Engineer: The target is tagatose-6-phosphate kinase from Halobacteroidaceae.

Target sequence: MIITVTLNPAVDKTIYVEDFKLGNLNRIKEVRKDPGGKGINVSKVVAKLGSKTVALGFLGGSSGEFVANSLNDSPIRDQFIRLEGETRTNLKMIDTITGQETEINEPGAKVKQKDLRRLENRLLDTVGTDDFVVLTGSLPPGVPQDIYAKLINQVQASGSKVILDTSGQPLVEGLKSKPYLIKPNLEELEVLVGKKLNSLEEVIKAGQKLQQEGVTVVVISLGASGSLVISKQSILHAQPPKVEVASTVGAGDTLVGALAVKLTAGSLKEAIRYATAASANSVAQSGTQVCNKEGVKELLKQVNIIDKSIKIVS

Starting minibinder: MTIQERVDKLIEEKDEHLLEIFIQAIVEAFEQGDEELLLELLDKLFDQIGSDPEFRAKFYASLR

Analyst: All structures and outcomes here are computed predictions, with no confirmation by experiment.

Engineer: The first round is I23N, in the binder's second helix. What happens?

Analyst: The starting design has no reliable placement on the target, so Ile23's contacts are unknown. Predicted affinity is higher, and the swap is kept. Asn23 rests against target Ala224, and a polar side chain may suit this spot better.

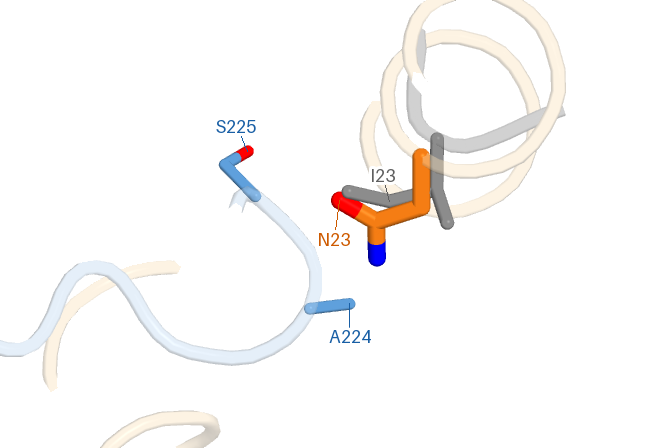
I23N beside target Ala224 and Ser225, with the old side chain gray, the new one orange and target residues blue. Here and below, any dashes link polar atoms that lie close in one sampled model; the text follows the consensus of the predictions, so the two can differ.

Engineer: What about F46L, in the third helix?

Analyst: Phe46 sits against target Leu186, Asn198, Ser199, Leu200 and Val203. Leucine is predicted to impair binding relative to the best design so far. The binder's placement becomes uncertain, perhaps because leucine underfills this partly hydrophobic patch.

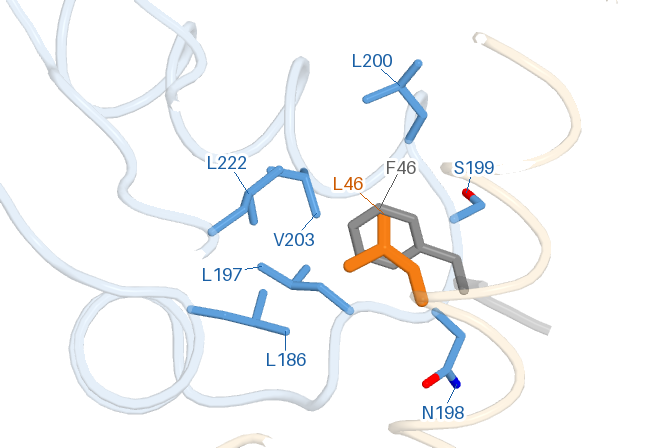
F46L with target Leu186, Leu200 and Val203.

Engineer: And a larger ring there, F46W?

Analyst: Replacing Phe46 on that same patch, tryptophan gives much lower predicted affinity. No dependable binding arrangement emerges, and the double ring may be too bulky.

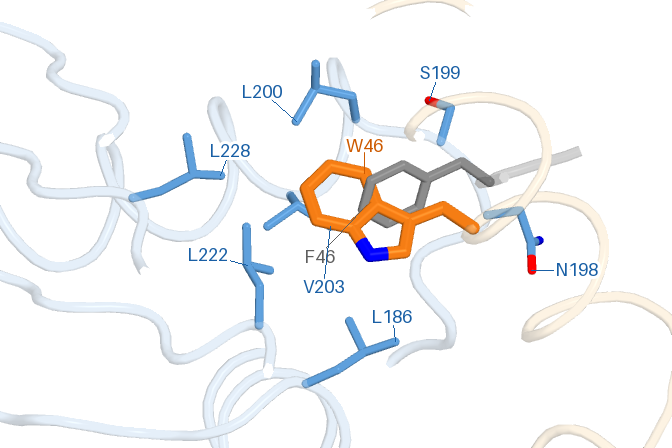
F46W among target Leu186, Leu200, Val203 and Leu222.

Engineer: How do L19E and L42I fare together?

Analyst: Leu19, in the second helix, has no consistent target contact, while Leu42, in the third, meets target Leu200 and His237. The pair is predicted to be strongly deleterious and leaves the docking unresolved. Either the new charge or isoleucine's branching near the backbone could disturb packing.

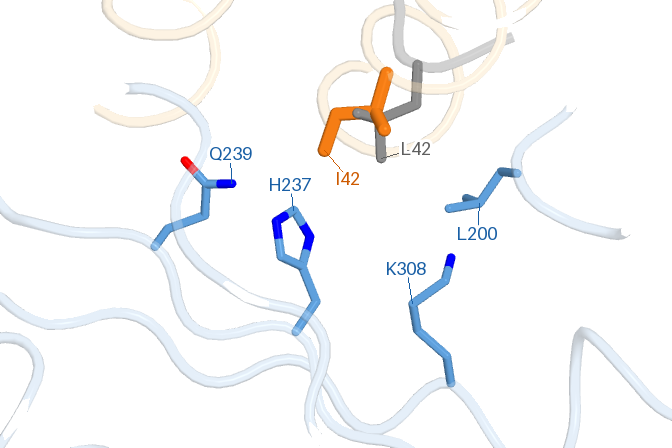
L42I near target Leu200 and His237.

Engineer: What does E35D do?

Analyst: Glu35, in the third helix, lies against target Ile306. Predicted affinity is lower with aspartate, and the binder cannot be placed reliably. Since the charge is unchanged, shorter reach or a weaker helix preference may be responsible.

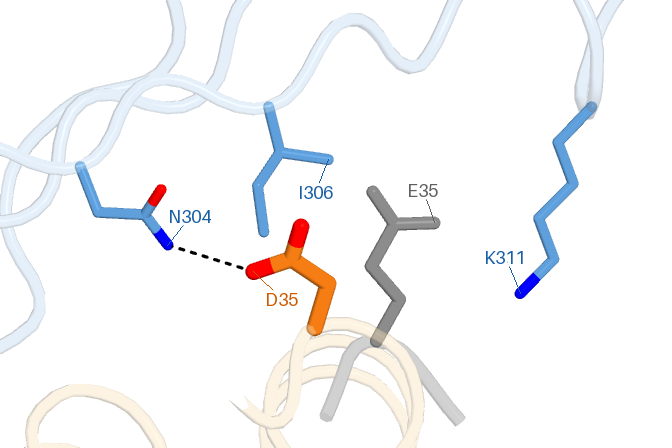
E35D with target Asn304, Ile306 and Lys311.

Engineer: Back at binder position 46, what about F46Y?

Analyst: Phe46 still covers the patch around target Leu200 and Val203. Tyrosine is predicted to impair binding severely. Its contacts are uncertain, but burying a hydroxyl among hydrophobic side chains could be costly.

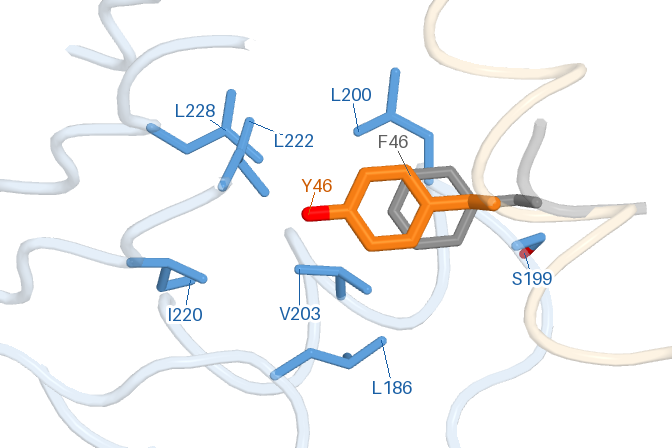
F46Y among target Leu200, Val203, Ile220 and Leu222.

Engineer: And next door, L45Q?

Analyst: Leu45 only grazes target Ser225. Predicted affinity is far lower with glutamine, and no clear docking remains. So faint a contact doesn't explain this, though leucine may support the binder's own fold.

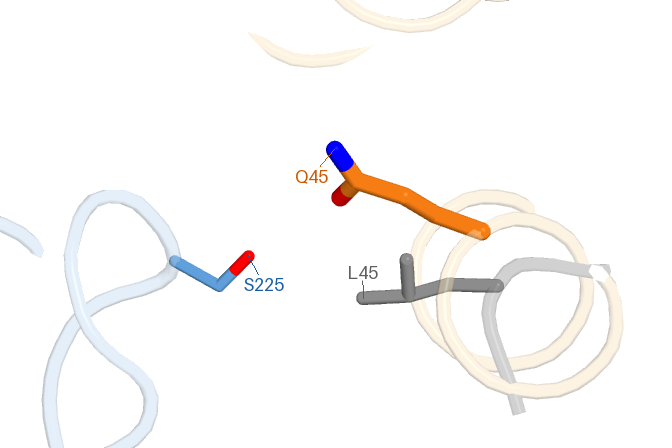
L45Q near target Ser225, with the variant overlaid on the earlier design's pose.

Engineer: Suppose E35D comes with F46P?

Analyst: Glu35 touches target Ile306, and Phe46 the patch around target Leu200. This combination is predicted to be highly deleterious, with no trustworthy placement. Proline probably disrupts the helix as well as removing the ring, although E35D is also unfavorable alone.

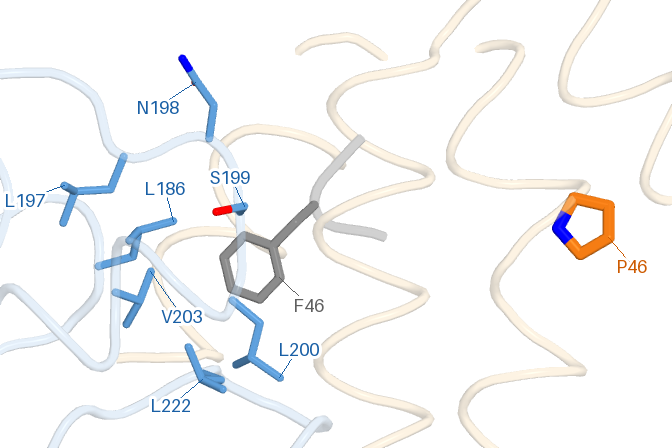
F46P near target Leu186, Leu200 and Val203, with the variant overlaid on the earlier design's pose.

Engineer: How does V27D compare, in the second helix?

Analyst: Val27 leans on target Lys242. Predicted affinity is lower, so the best design so far still carries only I23N. Asp27 hydrogen-bonds to target Gln239, while other contacts shift and binder Ile26 leaves target Ser225. The new bond may not repay the cost of partly burying a charge.

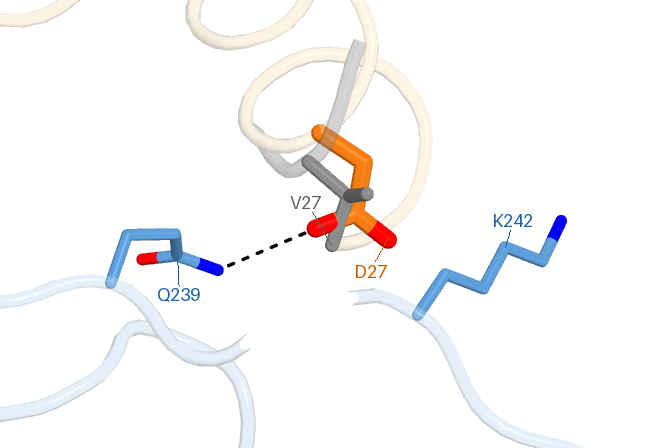
V27D with target Gln239 and Lys242.

Engineer: What comes of L38A, in the third helix?

Analyst: Leu38 presses against target His237. Alanine is predicted to improve binding greatly and is carried forward. Ala38 just brushes target Ile306, but binder Asn23 now hydrogen-bonds to target Ser225 and binder Ile26 meets target Gln239, as some earlier contacts lapse. Removing bulk probably lets the second helix settle differently.

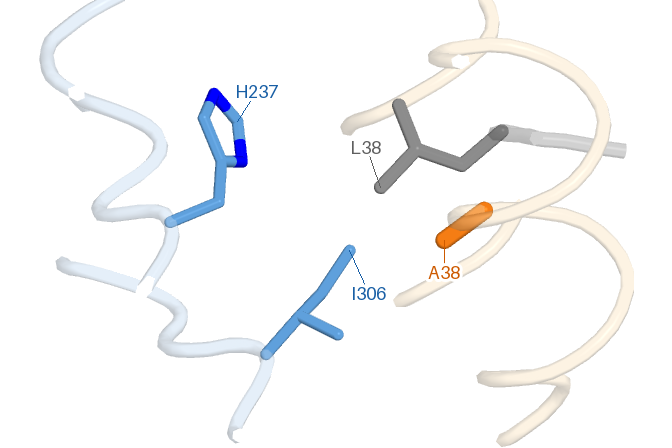
L38A beside target His237 and Ile306.

Engineer: On that background, what about L42F with F59Y?

Analyst: Leu42 contacts target Leu200 and His237, and Phe59, in the fourth helix, contacts target Leu186 and Leu222. Together the swaps give much lower predicted affinity. Phe42 adds target Leu222 and Leu228 to its neighbors, while Tyr59 loses target Leu222. Crowding or the added hydroxyl could be at fault, and this round cannot separate them.

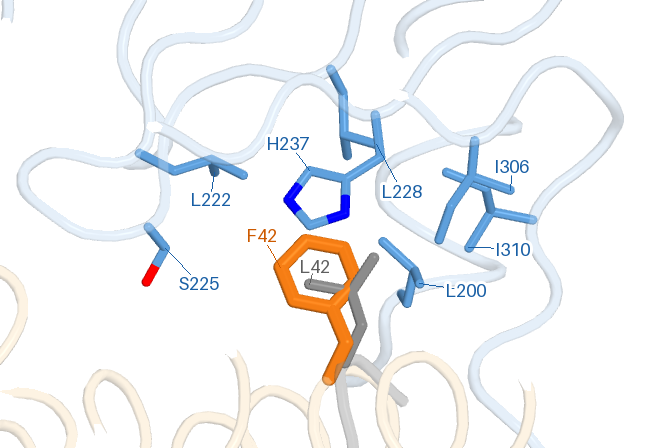
L42F among target Leu200, Leu222, Leu228 and His237.

Engineer: And L10G with L63T?

Analyst: Leu10, in the first helix, makes no lasting target contact, and Leu63, in the fourth, touches target Asn185 and Leu222. The pair is predicted to be beneficial, and both join the best design so far. Gly10 stays off the interface, while Thr63 keeps target Leu222 and forms a backbone hydrogen bond with target Asn185. That bond may help, as may a new contact between binder Phe30 and target Gln239, but neither swap can be credited alone.

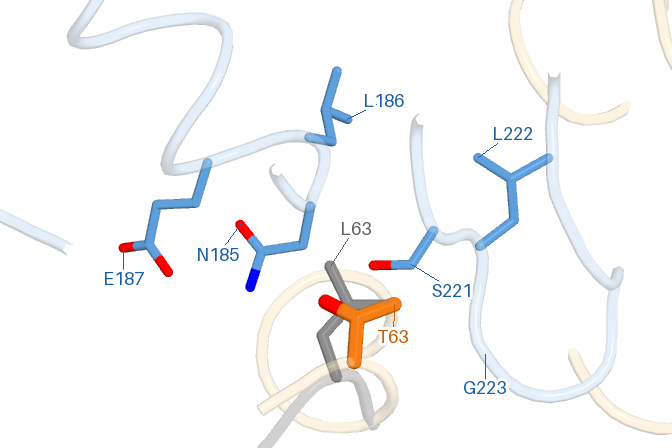
L63T with target Asn185 and Leu222.

Engineer: What happens with L39F and G50Q, both in the third helix?

Analyst: Leu39 lies on target Ile306 and Lys308, and Gly50 skims target Asn198. These swaps are predicted to impair binding sharply. Phe39 keeps the same partners and Gln50 fits against target Asn198, but binder Arg56 loses its hydrogen bond to the target's Leu197 backbone, and binder Tyr60 its packing against target Glu190. Added bulk at either site may displace the fourth helix.

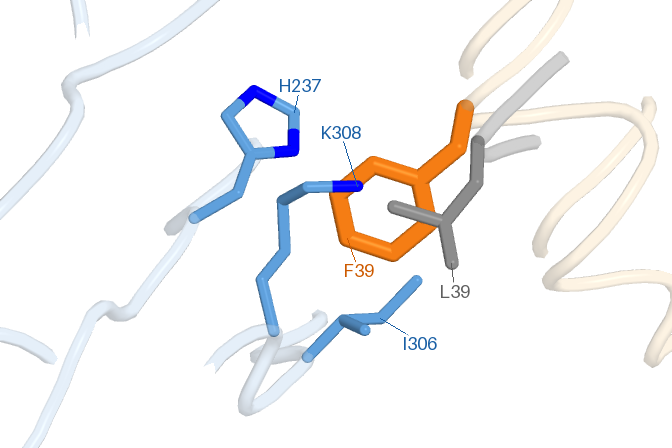
L39F near target His237, Ile306 and Lys308.

Engineer: How about F46S?

Analyst: Phe46 now nestles against target Ser199, Leu200, Val203 and Leu222. With serine, predicted affinity is far lower and the binder's position is unresolved. A small polar group presumably cannot replace the ring's hydrophobic packing.

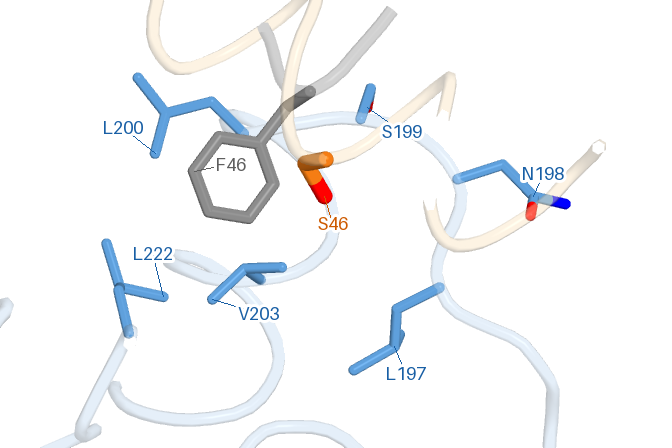
F46S with target Ser199, Leu200, Val203 and Leu222.

Engineer: And V27N?

Analyst: Val27 now touches target Gln239. Asparagine is predicted to be neutral, so valine stays. Asn27 hydrogen-bonds to that glutamine, as Asp27 does. This suggests that charge is aspartate's problem, though the two swaps sit in different backgrounds.

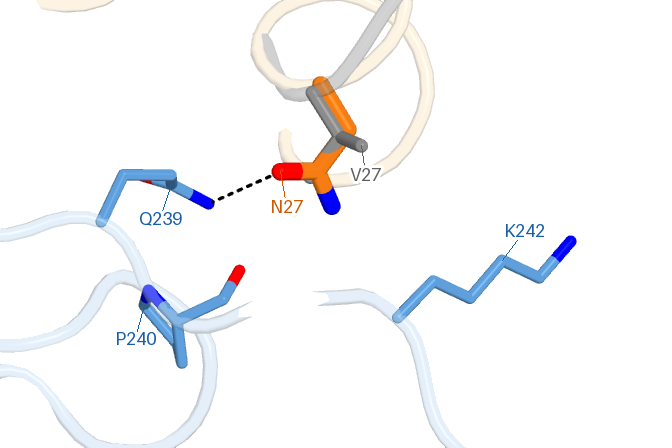
V27N beside target Gln239, Pro240 and Lys242.

Engineer: Which design comes out best overall?

Analyst: The one carrying L10G, I23N, L38A and L63T. Its predicted affinity is much higher than the start's, and its interface is modelled with confidence.

Its sequence: MTIQERVDKGIEEKDEHLLEIFNQAIVEAFEQGDEELALELLDKLFDQIGSDPEFRAKFYASTR

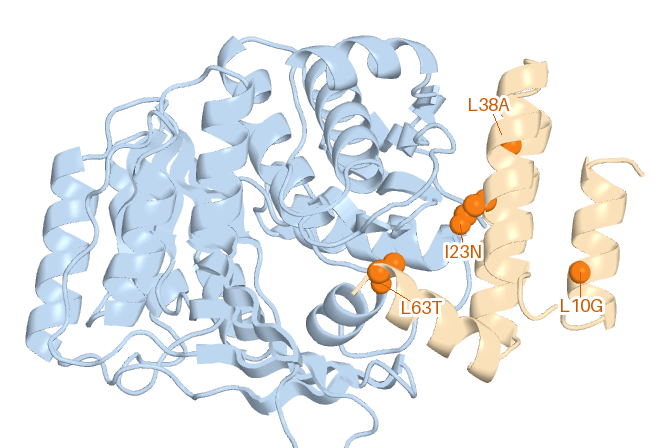
The whole final complex, with the target pale blue, the binder pale orange and side chains that differ from the start as orange spheres.

Engineer: So what does this target want from a binder?

Analyst: Most clearly, the predictions favor phenylalanine at binder position 46, against target Leu200, Val203 and Leu222. Smaller, larger and more polar replacements all fare worse. They also favor a small residue at 38, asparagine at 23 to bond with target Ser225, glutamate over aspartate at 35, leucine over glutamine at 45, and an uncharged residue at 27.

In the best model, binder Phe30 and Leu39 cover target Ile306, binder Leu42 meets target Leu200, and binder Phe59 meets target Leu186 and Leu222. Polar contacts accompany this hydrophobic packing: binder Arg56 and Arg64 form salt bridges with target Glu190 and Glu187 respectively, and binder Tyr60 and Thr63 add hydrogen bonds. None of these residues is varied alone, so their roles are inferred.

The predictions also discourage extra bulk around binder positions 39, 42, 50 and 59, even where it adds contacts, though that caution rests on paired swaps.